The target was a glutaredoxin domain-containing protein from malvids.

Target sequence: MEKISKLLEDKPVVIFSMTSCCMSHTIKSLISGYGANPTVYELDEMSNGSEIERALVELGCNPTVPAVFIGQQLIGGANQLMSLQVRNQLGSVLRRAGAIWI

Starting minibinder: SSSSPDAHKIILKLLKLMKILLEMNDDDDDDDDDETSPSGLSRREIEEQIRELYEQLPEADRRQFEDFYREVFG

All structures and outcomes here were computed, and no affinity was measured.

## Step 1

M18F+D61N+F68L left predicted binding about the same, so the starting design remained the template for further mutations. On binder helix 3, the smaller L68 kept target M82 and S83 but no longer reached N79 or V86. On helix 1, F18 settled against target V86, possibly compensating. Binder N61 only grazed the surface.

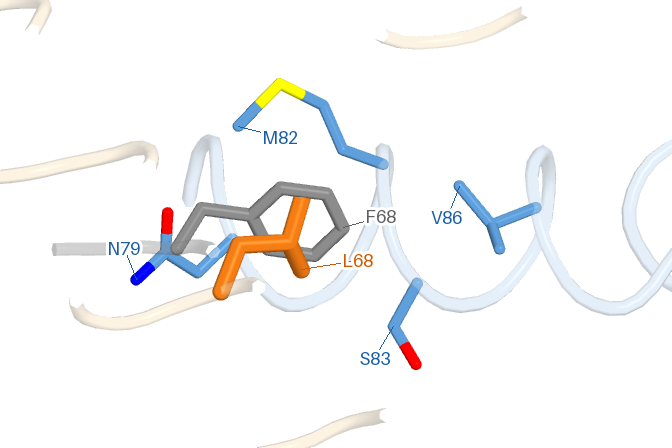
F68L, with the old side chain gray, the new one orange, and target N79, M82, S83 and V86 blue. Throughout, dashed lines are the polar contacts of just the one model drawn; the text follows the consensus of the predictions, so the two can differ.

## Step 2

D67S+E71F+V72K, all on helix 3, was predicted to weaken binding. K72 hydrogen-bonded to target S83 but brought its positive charge close to target R87, a likely source of repulsion. Binder F71 found no lasting partner, and S67 merely brushed target N79.

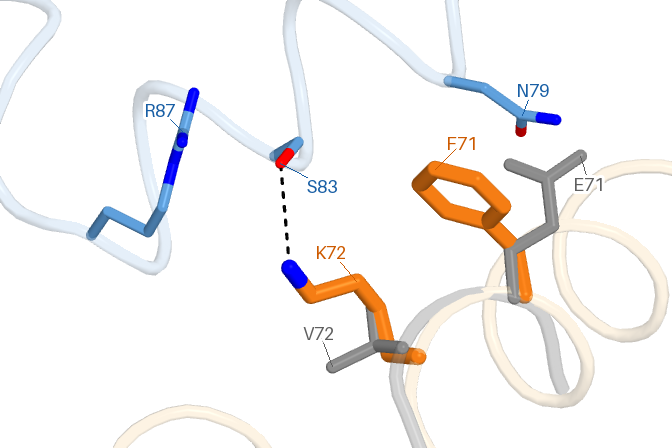
V72K and E71F with target N79, S83 and R87.

## Step 3

With S4W+F68S+V72E, the modelled interaction got weaker. Some contacts looked attractive: W4 lay against target C22 and H25, and E72 formed a salt bridge with target R87. However, S68 traded the phenyl ring's broad coverage for a hydrogen bond to target N79, retaining packing only on M82. That loss may have outweighed the gains.

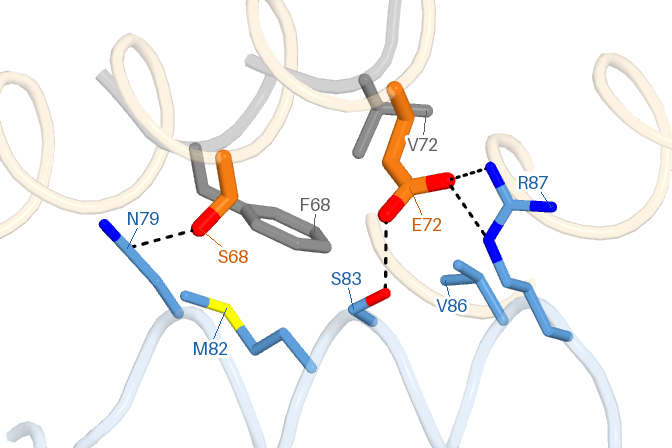
F68S and V72E with target N79, M82, S83, V86 and R87.

## Step 4

D61P+F65M was expected to enhance affinity, and this variant became the template. Both helix 3 positions had contributed little direct contact. Now P61 rested on target C22, and the flexible M65 reached target M82. Added nonpolar contact with these sulfur-containing side chains plausibly helped, although neither mutation was tested alone.

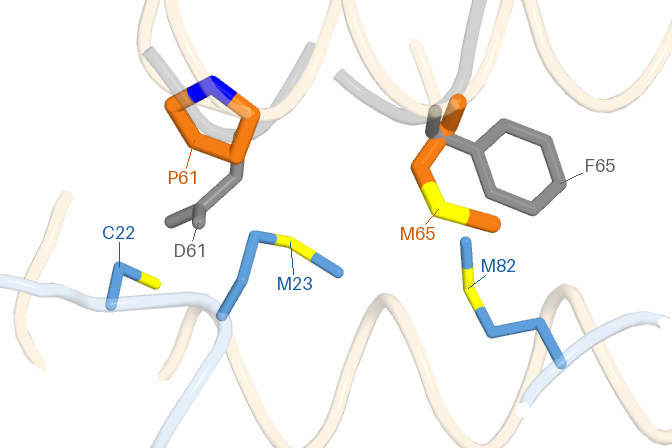
D61P and F65M with target C22, M23 and M82.

## Step 5

H8V+I11T+S39E+F68L made no appreciable difference to predicted binding and was not kept. V8 preserved the histidine's packing on target H25 and T26, T11 lost target M23, and the binder's loop residue E39 stayed out of contact. L68 again covered less than phenylalanine, perhaps offset by new helix 1 contacts around target Q85 to R87.

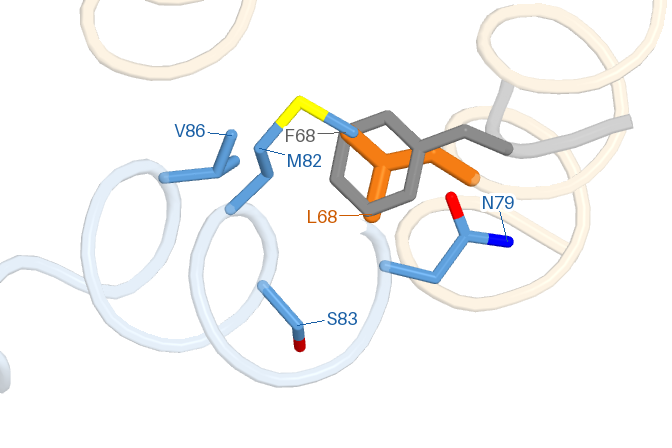
F68L beside target N79, M82, S83 and V86.

## Step 6

Q64E+M65F+F68K was predicted to weaken binding greatly. The binder could not be placed reliably, leaving only the old contacts to interpret. Q64 had touched target M23 and hydrogen-bonded to N79, while M65 and F68 had both covered target M82. Introducing charges over this largely nonpolar patch was probably costly.

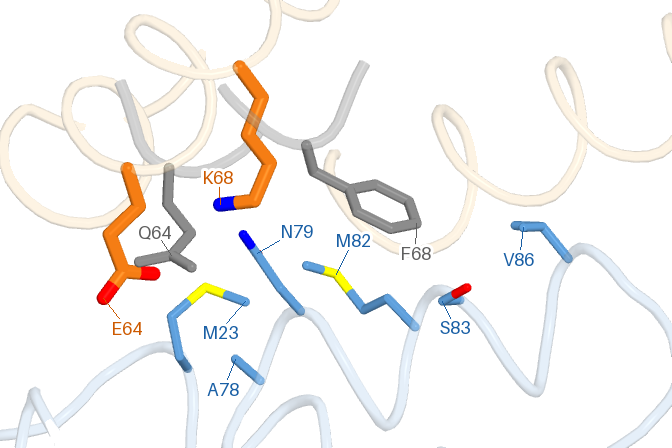
F68K and Q64E overlaid on the template's pose, with target M23, N79, M82 and V86.

## Step 7

The modelled interaction also got much weaker with L15V+M18I+P61M+F68K, and no trustworthy arrangement emerged. In the template, L15 and F68 had shared target M82 and V86, and P61 had met target C22. Lysine at binder position 68 was the common suspect with step 6, though the other mutations could have contributed.

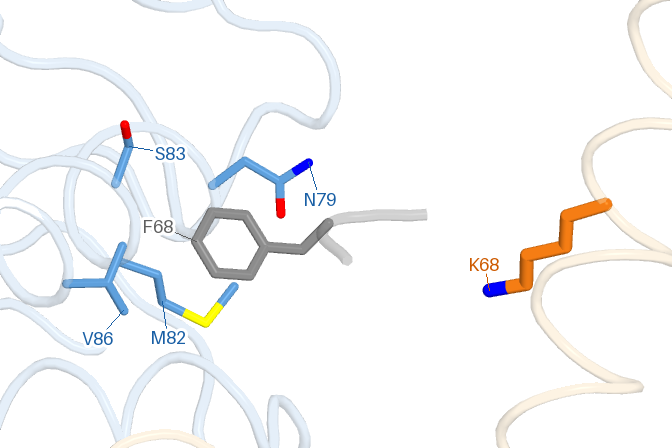
F68K overlaid on the template's pose, with target N79, M82, S83 and V86.

## Step 8

L12Y+P61K+M65L was expected to reduce affinity sharply. Yet Y12 still touched target L30, K61 still met target C22, and L65 kept target M82 while adding M23. The contacts did not explain the drop.

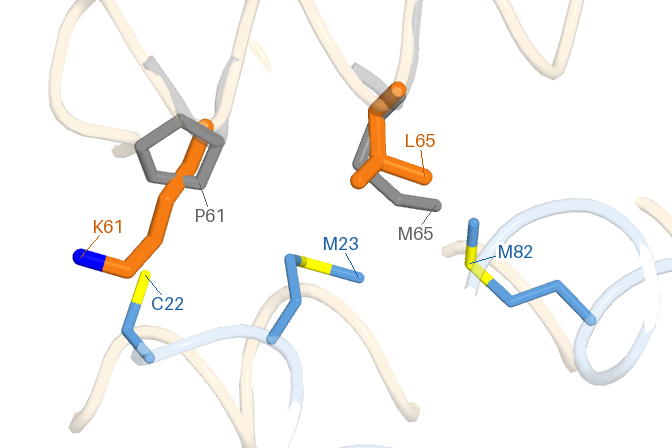
P61K and M65L with target C22, M23 and M82.

## Step 9

For A7W+F68S+E71L, the prediction was much weaker binding. W7 gained packing on target C22, and L71 exchanged a hydrogen bond to target N79 for packing there and on S83, plus a backbone hydrogen bond with R87. S68 held only a hydrogen bond to target N79. As in step 3, gains elsewhere apparently could not replace the lost hydrophobic cover.

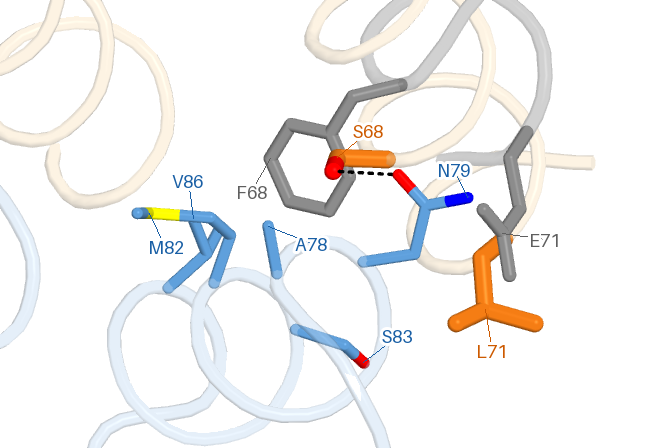
F68S and E71L with target A78, N79, M82, S83 and V86.

## Step 10

L15I+F68N made the modelled interaction far weaker. N68 hydrogen-bonded to target S83 and the backbone of N79 and still touched M82, while I15 lay against target L30, M82 and Q85. Neither retained its predecessor's contact with target V86. An amide must shed water to enter an interface, and its new bonds may not have repaid that cost.

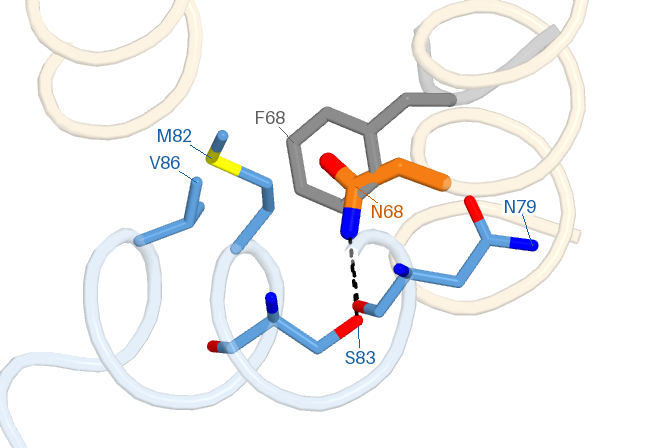
F68N with target N79, M82, S83 and V86.

## Step 11

A large reduction in affinity was expected from L15F+L22E+E71V+V72S, whose binding geometry remained uncertain. Binder L15 and L22 had both leaned on target V86, so a bulky ring and a carboxylate may have suited that small hydrophobic side chain poorly. Valine also could not reproduce the E71 side chain's hydrogen bond to target N79.

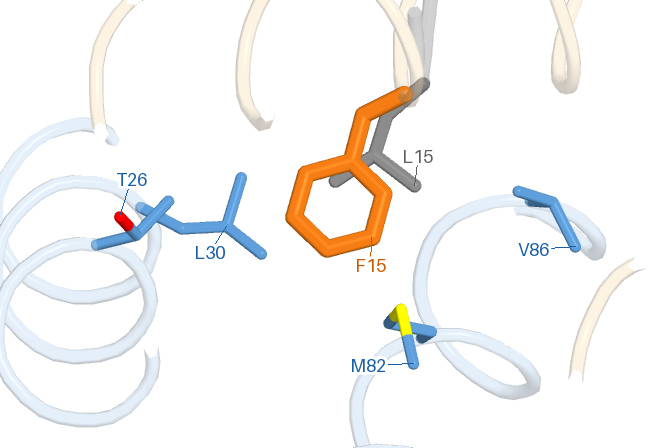
L15F with target T26, L30, M82 and V86.

## Step 12

E23M+F68Y+E71K was predicted to weaken binding. Y68 kept ring contact with target N79 and M82 and hydrogen-bonded to S83, but lost V86. K71 gave up the hydrogen bond to target N79, and the binder's new M23 found no stable partner. Either loss could have mattered; retaining an aromatic ring was not enough here.

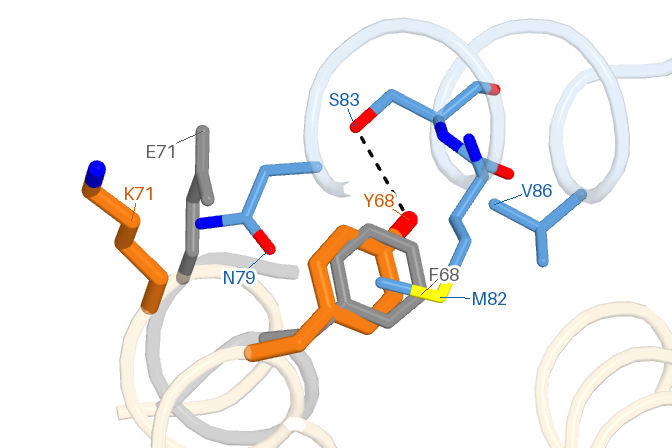
F68Y and E71K with target N79, M82, S83 and V86.

## Step 13

With I11F+K19L on helix 1, the modelled interaction became much weaker, and the binder had no dependable placement. I11 had fitted against target M23 and T26, where phenylalanine may have been too large. Leucine, meanwhile, could not supply the hydrogen bond that K19 had made to target N88.

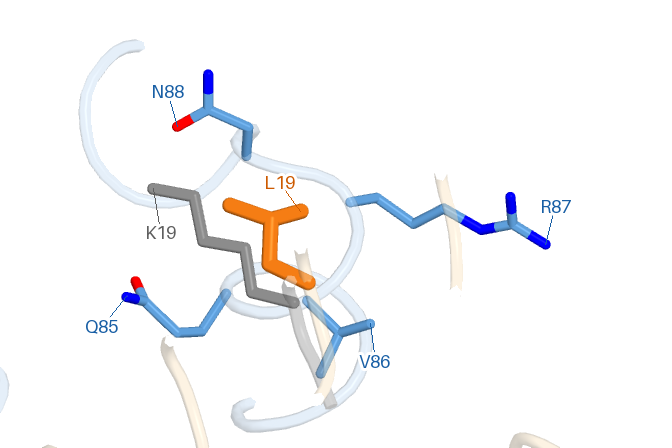
K19L with target Q85, V86, R87 and N88.

## Step 14

L15V+L22V+F68L was predicted to strengthen binding and was carried forward into the template. Each side chain shrank but stayed hydrophobic: V15 met target M82 and Q85, V22 kept target V86, and L68 covered target N79, M82 and S83. Binder M18 now reached target V86, and new hydrogen bonds joined H8 to target T26 and, through backbone, Q64 to target N79, although P61 left target C22.

Smaller residues may have let the helices seat better together. F68L had brought no net gain in steps 1 and 5, and L15V had appeared in the much weaker prediction of step 7, so context probably mattered.

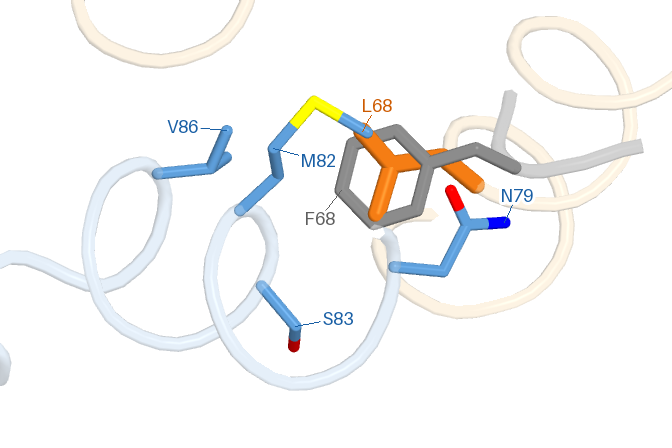
F68L among target N79, M82, S83 and V86.

## Step 15

S4M+P5A+H8V+D67E was expected to enhance affinity, giving a new template. Where serine had made no lasting contact, M4 spread across target S20, C22 and H25. V8 moved onto target C22, giving up the histidine's contacts with target H25 and T26, hydrogen bonds included, and M65 added target M23. Binder A5 and E67 stayed peripheral. Extended packing around target C22 seemed the likeliest explanation, though no single mutation could be credited.

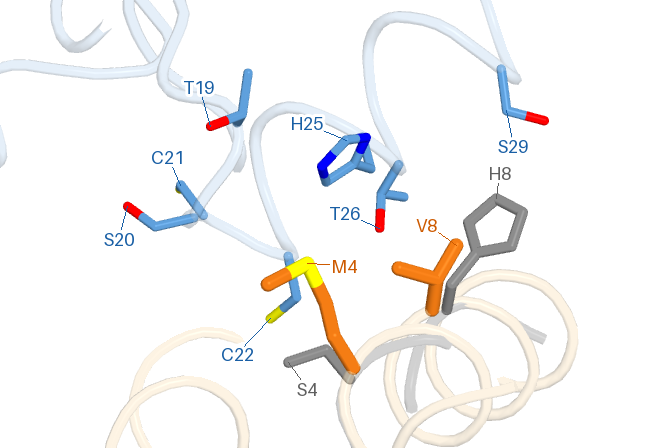
H8V and S4M with target S20, C22, H25 and T26.

## Step 16

V8L+L12V+P61E weakened the modelled interaction severely. L8 shifted from target C22 to H25 and T26, the shorter V12 lost target L30 and scarcely reached T26, and E61 left target C22 for M23. Reduced nonpolar contact with target C22 and L30 was a plausible cause.

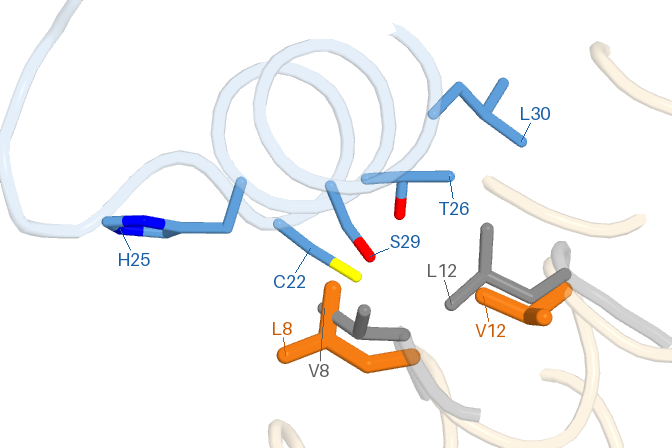
V8L and L12V with target C22, H25, T26, S29 and L30.

## Step 17

Predicted binding was essentially unchanged by S2L+D29P, and the template stayed as it was. Both positions lay in binder loops, with no persistent target contact before or after mutation.

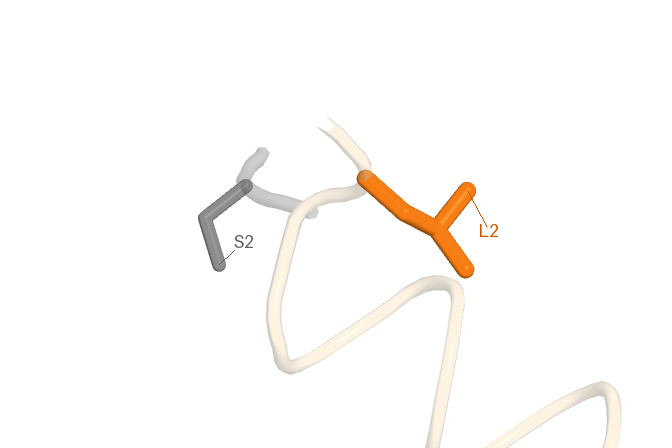
S2L with the old binder overlaid on the new pose and no target residue near enough to draw.

## Step 18

K19S+E23I+E67Y+V72L was expected to reduce affinity. S19 still touched target V86 but lost the lysine's packing and hydrogen bond with target N88. L72 added target R87, while binder I23 and Y67 remained marginal. The backbone hydrogen bonds from Q64 to target N79 and from E71 to target R87 also disappeared, suggesting that helix 3 sat less well.

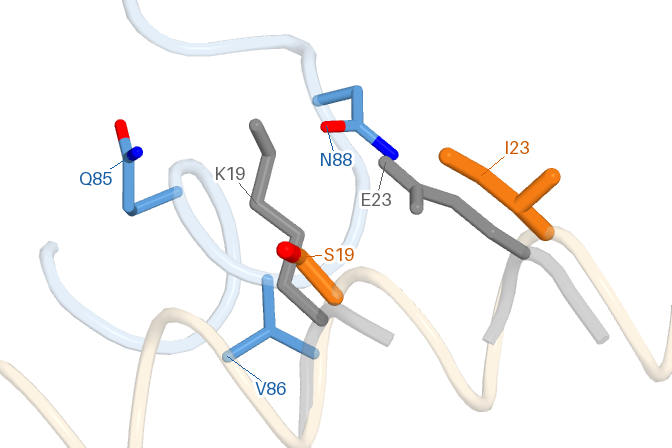
K19S and E23I with target Q85, V86 and N88.

## Step 19

After E23A+Q64M+E66R, the modelled interaction was weaker. M64 preserved packing on target M23 but lost the backbone hydrogen bond with N79, and binder A23 and R66 made no regular contact. L68 also left target N79, while E71 switched its hydrogen bonding from target R87 to N79. This rearrangement along helix 3 may have accounted for the decline.

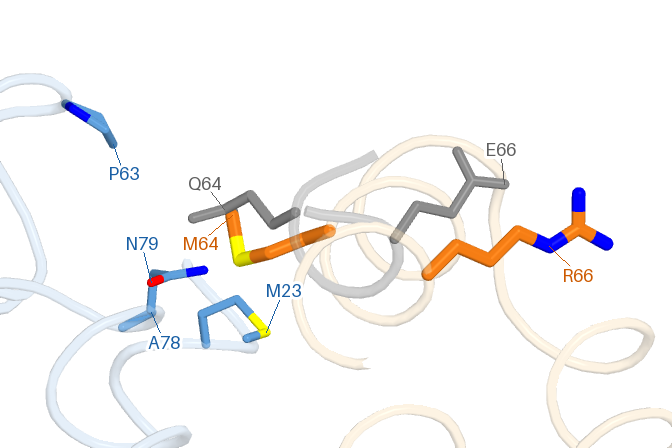
Q64M and E66R with target M23, P63, A78 and N79.

## The final design

The best design came from step 15 and combined the mutations of steps 4, 14 and 15. It was predicted to bind far more strongly than the start, with a confidently modelled interface.

Final sequence: SSSMADAVKIILKLVKLMKILVEMNDDDDDDDDDETSPSGLSRREIEEQIRELYEQLPEAPRRQMEELYREVFG

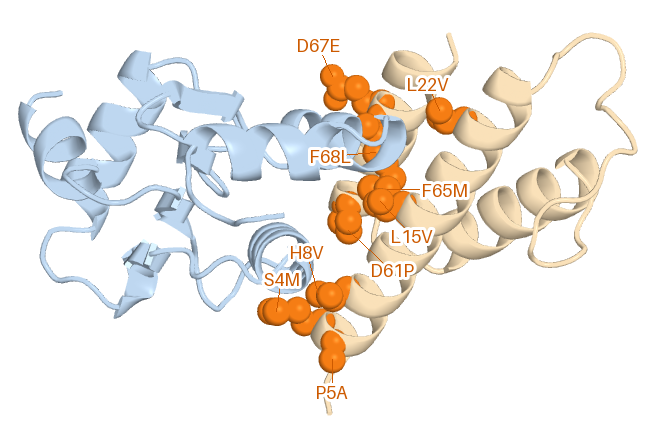
The final complex, with the target pale blue, the binder pale orange and side chains that differ from the start as orange spheres.

## What the predictions favored

The predictions favored moderately sized hydrophobic side chains on binder helices 1 and 3. Around target C22, M23, T26 and L30, these were binder M4, A7, V8, I11, L12 and P61. Around target M82 and V86, they were binder V15, M18, V22, L68 and V72, with M65 bridging the patches. Polar side chains were favored where the binder made hydrogen bonds: K19 with target N88 and, through backbone, Q64 with target N79 and E71 with target R87.

The clearest preference was for leucine or phenylalanine at binder position 68. Every variant with serine, asparagine, lysine or tyrosine there was predicted to bind more weakly, even when it gained hydrogen bonds. The predictions also argued against aromatic bulk at binder positions 11, 12 and 15, shortening L12, charge at 22, 61 or 72, and replacing K19, Q64 or E71. Because mutations always came in groups, these preferences were inferred from combinations rather than established one residue at a time.